Scientist: How does a nanobody grip a site where greasy helical side chains lie beside charged groups and exposed backbone? The target is a RelE/ParE family toxin from Sutterellaceae, part of a type II toxin-antitoxin system.

Target: MRIRSVRHKGLKKFIQTGDTSGIRSADAEKLVHILIELICVPLPLLKRSRQIHEILEKRKHKLSNRKYAISVSASWRLVFIQDGETGDIIDLDYVQYH

Starting nanobody: QVQLVESGGGLVQAGGSLRLSCAASGFTLRIFPVYWYRQAPGKEREWVAAIYAINDYAEYADSVKGRFTISRDNAKNTVYLQMNSLKPEDTAVYYCYVDFGDDYWGQGTQVTVSA

The predicted pose of the binder on its target:
Amino acid sequence: MRIRSVRHKGLKKFIQTGDTSGIRSADAEKLVHILIELICVPLPLLKRSRQIHEILEKRKHKLSNRKYAISVSASWRLVFIQDGETGDIIDLDYVQYH
Amino acid sequence: QVQLVESGGGLVQAGGSLRLSCAASGFTLRIFPVYWYRQAPGKEREWVAAIYAINDYAEYADSVKGRFTISRDNAKNTVYLQMNSLKPEDTAVYYCYVDFGDDYWGQGTQVTVSA
Repeated sequence: MRIRSVRHKGLKKFIQTGDTSGIRSADAEKLVHILIELICVPLPLLKRSRQIHEILEKRKHKLSNRKYAISVSASWRLVFIQDGETGDIIDLDYVQYH
Repeated sequence: QVQLVESGGGLVQAGGSLRLSCAASGFTLRIFPVYWYRQAPGKEREWVAAIYAINDYAEYADSVKGRFTISRDNAKNTVYLQMNSLKPEDTAVYYCYVDFGDDYWGQGTQVTVSA
């Protein structure tokens, strides 16, 4: 999948430069592996090897879009929207689960 | 600021070799696929090769398979295109390309293969 936009500023900086100051440094290696897989592996295949959950939204900006969460660590997730027309990742975010 | 800078182009006789470099600054290439394209005079830009971050998997256009090799050095933040057995039809401006939200193109490097 193509990464079109990144919501989390610390994650964006990490993706661009490798600077871990805006993310948990303990997650850095896991994030690299997950990001490589998100870019290189079709989502149906990736679901076989990782905990991925669809997030059902009350209102969708676009009905064909689907929102997913993928586990990084016990309390941290990558969250993104897959564009239903292009298959691109939009609004990639790095959030703590509570 | 994101920049891609190609180098290593030049004039070479048919059957010769060149190694192109694509150096990135302002971002790391580590997780992104990197592409080589070329554009000959009066022709559309065409895809040449790709390298993916997963196991450095490489793909090539049929016209260059067995002659060109793409490689990556993450420590130098650089992708290479080794071009062997060059032909006059390989004459073009060679560009590297990365997609991260926007299209990032280098300025291009001229490759000229004389008969």

Colleague: The structures are computed, and every verdict on binding is a prediction from the modelled interface, with nothing measured. Numbering runs sequentially along each chain, without an antibody scheme.

Initially, binder I31, F32 and P33 in CDR1 cover a hydrophobic patch formed by target I15, L35, I36 and I39. In CDR2, A53 and I54 meet target I36 and C40. In CDR3, F100 lies against target I3, V6, I15 and Q16.

Scientist: What happens with F32L, N55G and G101L together?

Colleague: Predicted binding is improved, and this mutant becomes the working design. L101 keeps the backbone hydrogen bond to target I3 and adds side-chain contact with target S5 and K12, which glycine cannot offer. L32 loses target I15 and only grazes I39, while position 55 stays unengaged. The added packing may explain the gain, but no change is isolated.

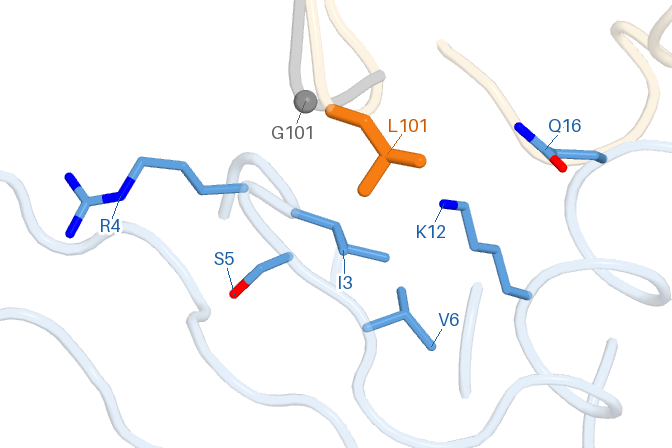
G101L near target I3, S5 and K12, with the old side chain gray, the new one orange and target residues blue. Throughout, dashed lines are the polar contacts of just the one model drawn; the description keeps to bonds found in a majority of the models.

Scientist: What about I54Y, L101W and D103W?

Colleague: They are expected to reduce affinity. Y54 and W101 touch more of the target, but position 101 loses its backbone bond to target I3, and position 103 its salt bridge to target R2. Binder F100 also leaves target I3 and V6, so tryptophan may be crowding its neighbor.

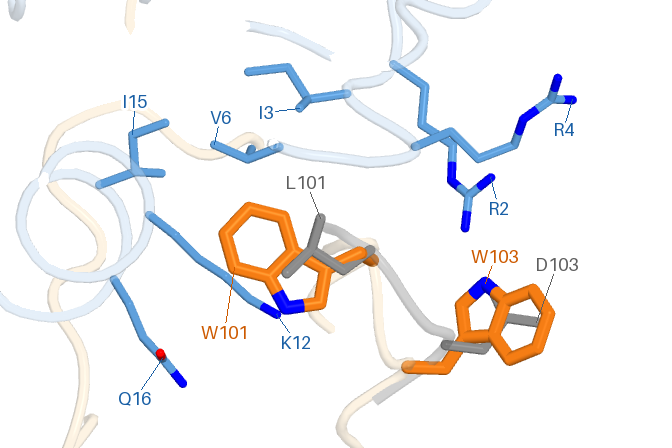
L101W and D103W with target R2, I3, V6 and K12.

Scientist: And T28H in CDR1?

Colleague: Predicted binding is unchanged, so threonine stays. Histidine trades packing on target Q16 for a hydrogen bond to the backbone of target T17. The backbone bond to Q16 survives, and may matter more than the side chain.

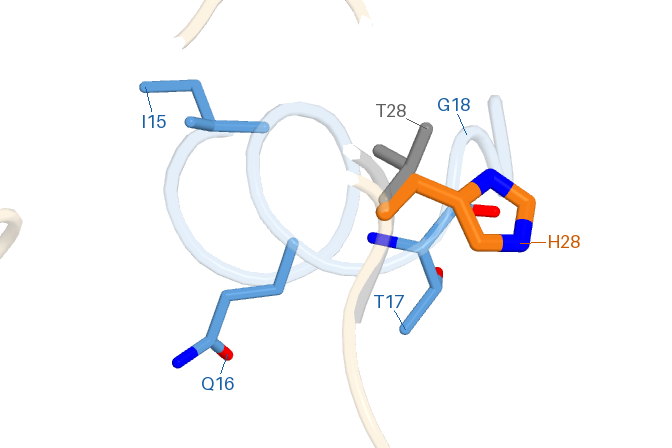
T28H beside target Q16 and T17.

Scientist: How does the mutant with I31F, L32F and D56S fare?

Colleague: It is predicted to be damaging. F32 regains target I15, but F31 gives up target I36 for F14 and V32, and binder Y52 loses target C40. Position 56 has no lasting contact either way. A rigid ring at 31 may fit the patch less well than branched isoleucine.

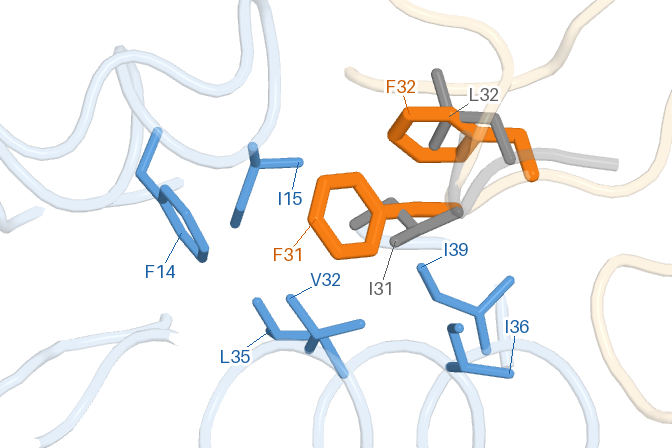
I31F and L32F among target F14, I15, L35 and I36.

Scientist: Suppose we combine F27L, T28D and F100A.

Colleague: Predicted binding is sharply reduced, with no reliable pose to inspect. Binder F27 and T28 normally meet target Q16, while F100 bridges the target's N-terminal stretch and nearby helix. Alanine cannot fill that space, a plausible cause, though the other changes may contribute.

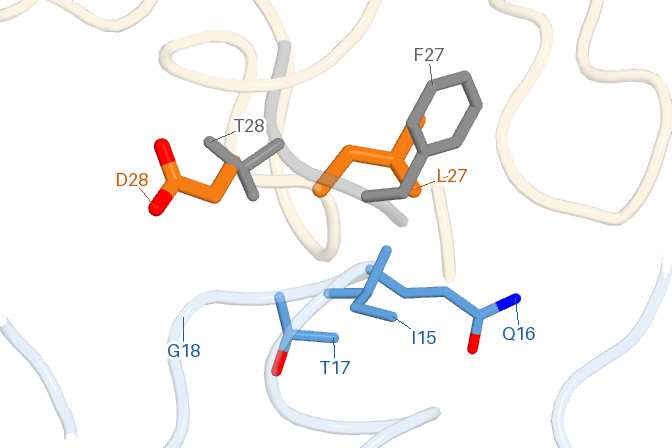
T28D and F27L near target Q16 and T17.

Scientist: What do F27L, P33G and D99N do?

Colleague: They are predicted to be severely damaging, and the placement becomes uncertain. Beforehand, these positions touch target Q16, I39 and R2, respectively. Glycine may loosen CDR1, and asparagine removes a charge beside arginine, but the effects cannot be separated.

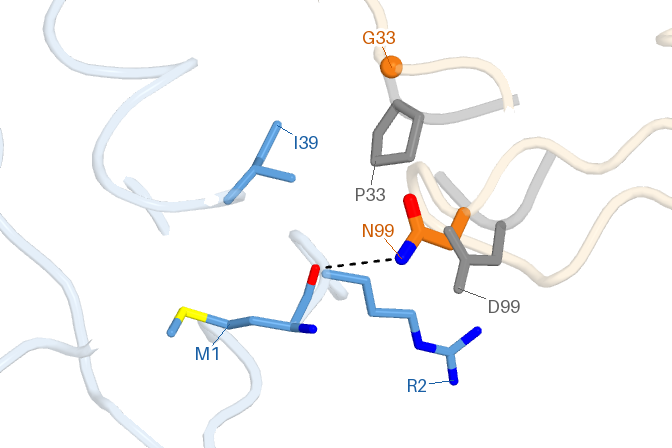
D99N and P33G with target R2 and I39.

Scientist: How about I31Y, A53S and L101D?

Colleague: Expected affinity falls steeply, and no dependable complex emerges. Binder I31 and A53 both rest on target I36, and L101 lies along target S5 and K12. Each change puts a polar group where a nonpolar one packed, probably making burial more costly.

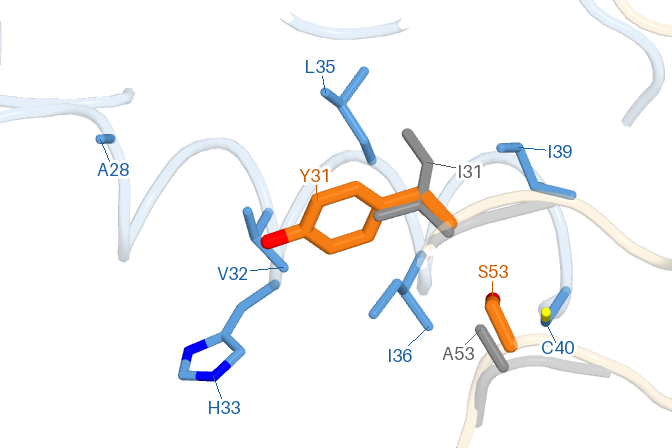
I31Y and A53S, laid onto the earlier design's pose, near target L35, I36 and I39.

Scientist: And D99E alone?

Colleague: It is predicted to be tolerated, without a gain, so it is not kept. The longer acid still touches target R2 and forms a salt bridge with it. Such an exposed pairing may barely repay the water it displaces.

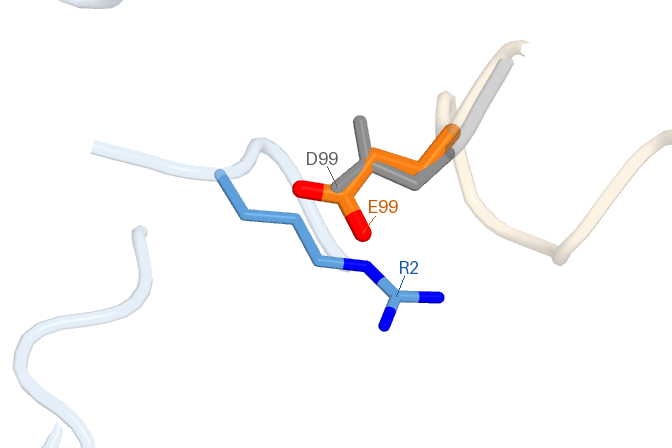
D99E beside target R2.

Scientist: What comes of R30K with L101Y?

Colleague: Predicted binding is greatly reduced, leaving no trustworthy pose. Binder R30 had rested on target V32, and L101 had bonded to target I3. As with tryptophan, a ring at 101 may be too bulky, though lysine at 30 could share the blame.

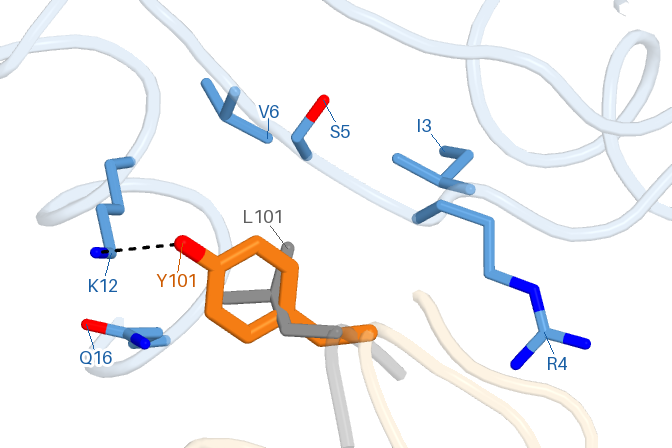
L101Y near target I3, S5 and K12.

Scientist: What does A53I do?

Colleague: It is expected to reduce affinity. Position 53 still touches target I36, but binder I31 loses target L35 and I36, and binder R30 loses target V32. New contacts from binder T28 and L32 apparently do not compensate. The larger side chain seems to push CDR1 off the helix.

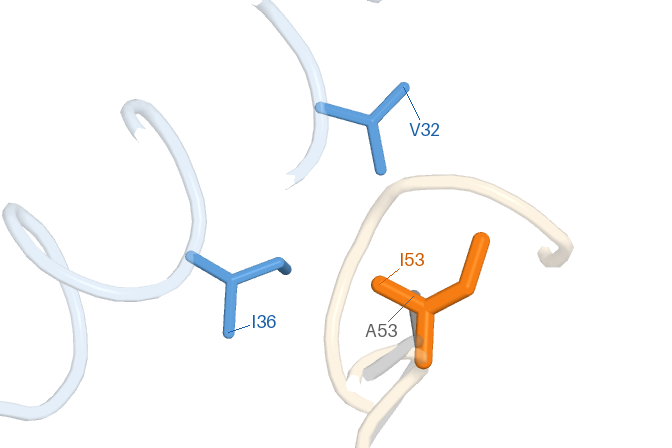
A53I with target V32 and I36, the old binder laid onto the new pose.

Scientist: And D99Y with F100Y?

Colleague: This pair is expected to enhance affinity greatly, and both changes enter the working design. Y99 lies against target R2, where a ring can stack on arginine. Y100 keeps target I3, I15 and Q16, loses V6, and hydrogen-bonds to the backbone of target K12. Binder G26 gains a bond to target Q16, while binder D103 loses its salt bridge. Either tyrosine, or both, could be responsible.

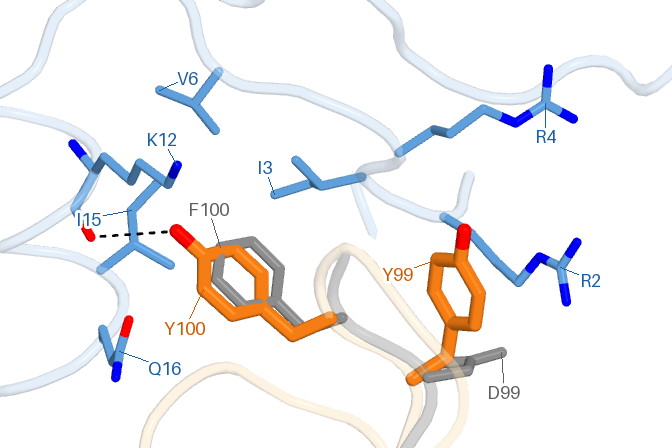
F100Y and D99Y with target R2, K12, I15 and Q16.

Scientist: How does T28S compare?

Colleague: Predicted binding is about the same, and threonine remains. Serine lacks the methyl group and loses target T17, but keeps the backbone bond to target Q16. Among several shifts elsewhere, binder Y100 switches its hydrogen bond from target K12 to Q16.

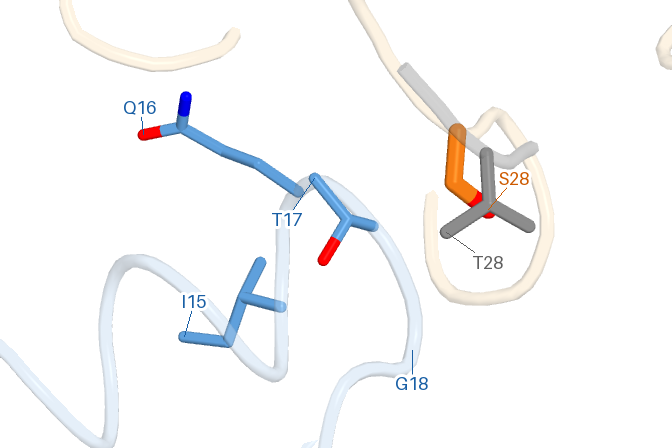
T28S beside target Q16 and T17.

Scientist: What about R30D and Y100Q?

Colleague: Predicted binding is strongly reduced. Binder R30 here pairs with target E29 and touches V32, and aspartate loses both, perhaps repelled by the glutamate. Q100 bonds to the backbone of target I15 but lacks the ring's hydrophobic packing. Binder L101 also loses its backbone bond to target I3.

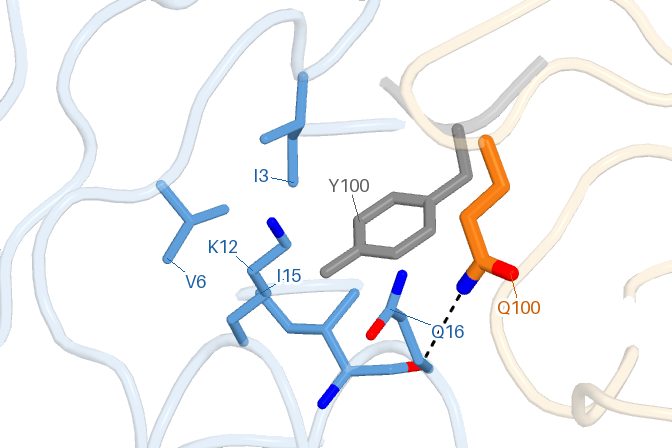
Y100Q among target I3, K12, I15 and Q16.

Scientist: And the reversion L32F by itself?

Colleague: It is predicted to be tolerated, with no advantage, so leucine stays. The ring recovers target I15 and I39, while binder Y100 loses its contacts with target K12 and Q16. This hints that F32L was not the source of the first improvement, although the background now differs.

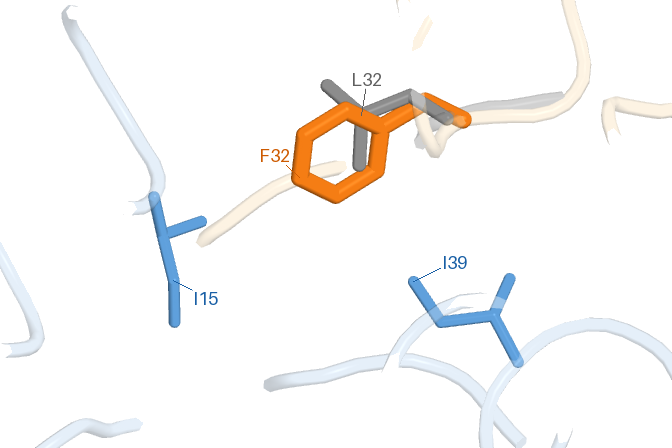
L32F beside target I15 and I39.

Scientist: What happens with F27K, I31V and Y99F?

Colleague: The mutant is predicted to be highly damaging, and its pose is unreliable. Valine shortens the side chain spanning target I15, V32, L35, I36 and I39. Lysine adds charge near target Q16, and phenylalanine removes a hydroxyl near target R2. Any of these could matter.

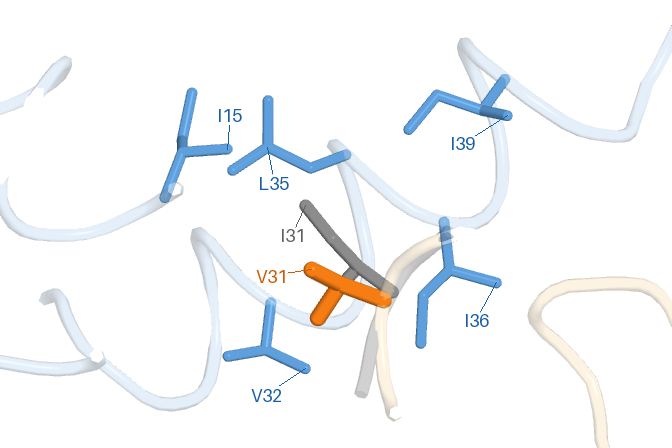
I31V, laid onto the earlier design's pose, near target I15, L35, I36 and I39.

Scientist: And Y99Q with Y100D?

Colleague: Expected affinity drops drastically, with no credible binding arrangement. Both rings disappear, one from target R2 and the other from target I3 and I15. Burying aspartate between those isoleucines would probably be costly.

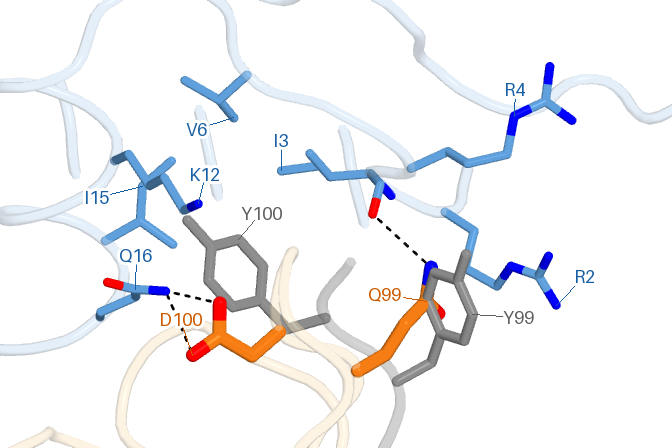
Y100D and Y99Q near target R2, I3 and I15.

Scientist: What does F27M do?

Colleague: It is predicted to be advantageous and joins the working design. Phenylalanine sat against target Q16, whereas methionine only brushes it. The contacts do not explain the gain.

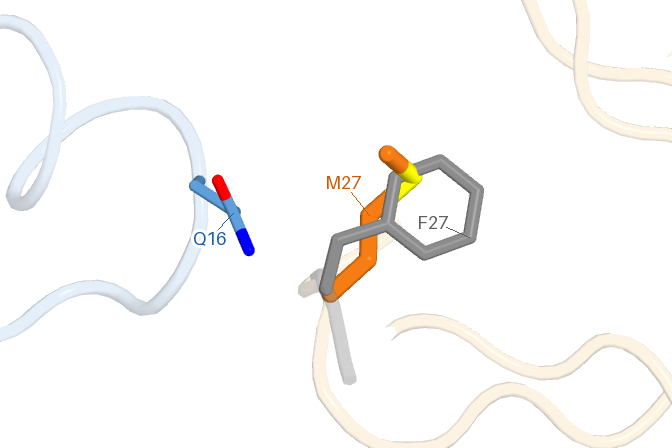
F27M beside target Q16.

Scientist: How about M27Q and Y52L?

Colleague: Predicted binding is heavily reduced, and the model cannot place the binder confidently. Binder M27 had little contact with target Q16, while Y52 covered target C40. Losing that ring may weaken the CDR2 edge, or polar glutamine may unsettle CDR1.

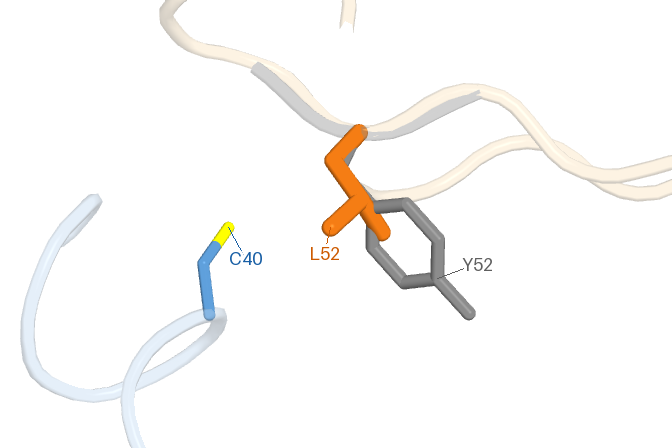
Y52L, laid onto the earlier design's pose, beside target C40.

Scientist: And G26S?

Colleague: Predicted binding is unchanged, so glycine stays. The hydrogen bond to target Q16 uses the binder's backbone, which serine also supplies. Binder I31 loses target I39 without evident cost.

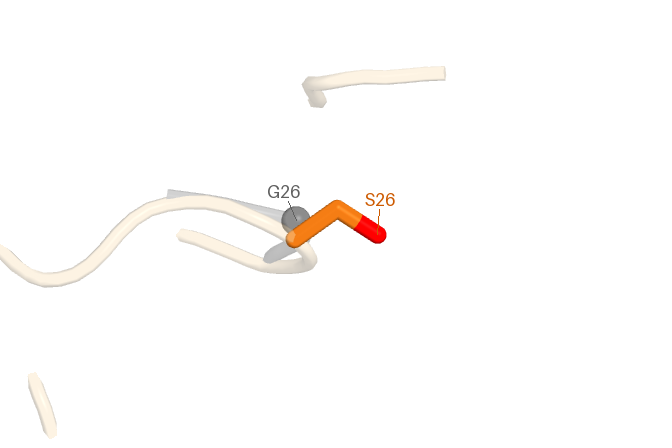
G26S, with no target residue close enough to be drawn.

Scientist: Which design comes out best overall?

Colleague: The one carrying F27M, F32L, N55G, D99Y, F100Y and G101L. Its modelled interface is confident, and its predicted binding is greatly improved over the start.

Final nanobody: QVQLVESGGGLVQAGGSLRLSCAASGMTLRILPVYWYRQAPGKEREWVAAIYAIGDYAEYADSVKGRFTISRDNAKNTVYLQMNSLKPEDTAVYYCYVYYLDDYWGQGTQVTVSA

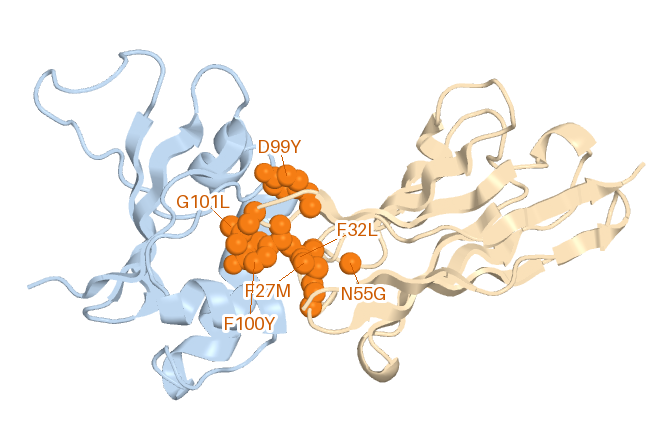
The final complex, with the target pale blue, the binder pale orange and side chains that differ from the start as orange spheres.

Scientist: So what does this target want from a binder?

Colleague: In CDR3, the predictions favor tyrosine at 99 against target R2 and R4, and tyrosine at 100 against target I3, V6 and I15, with a hydrogen bond to the K12 backbone. Leucine suits 101, preserving the backbone bond to target I3.

Across the helical patch, they favor isoleucine at 31 and small alanine at 53, flanked by P33, Y52 and I54, with R30 facing target E29. Methionine beats phenylalanine at 27. Binder positions 26 and 28 hold target Q16 through their backbones and allow some variation, while 32 accepts leucine or phenylalanine.

The predictions disfavor bulk at 53. They also warn against rings at 31 or 101 and small or polar replacements for the ring at 100, although that evidence comes from combined changes.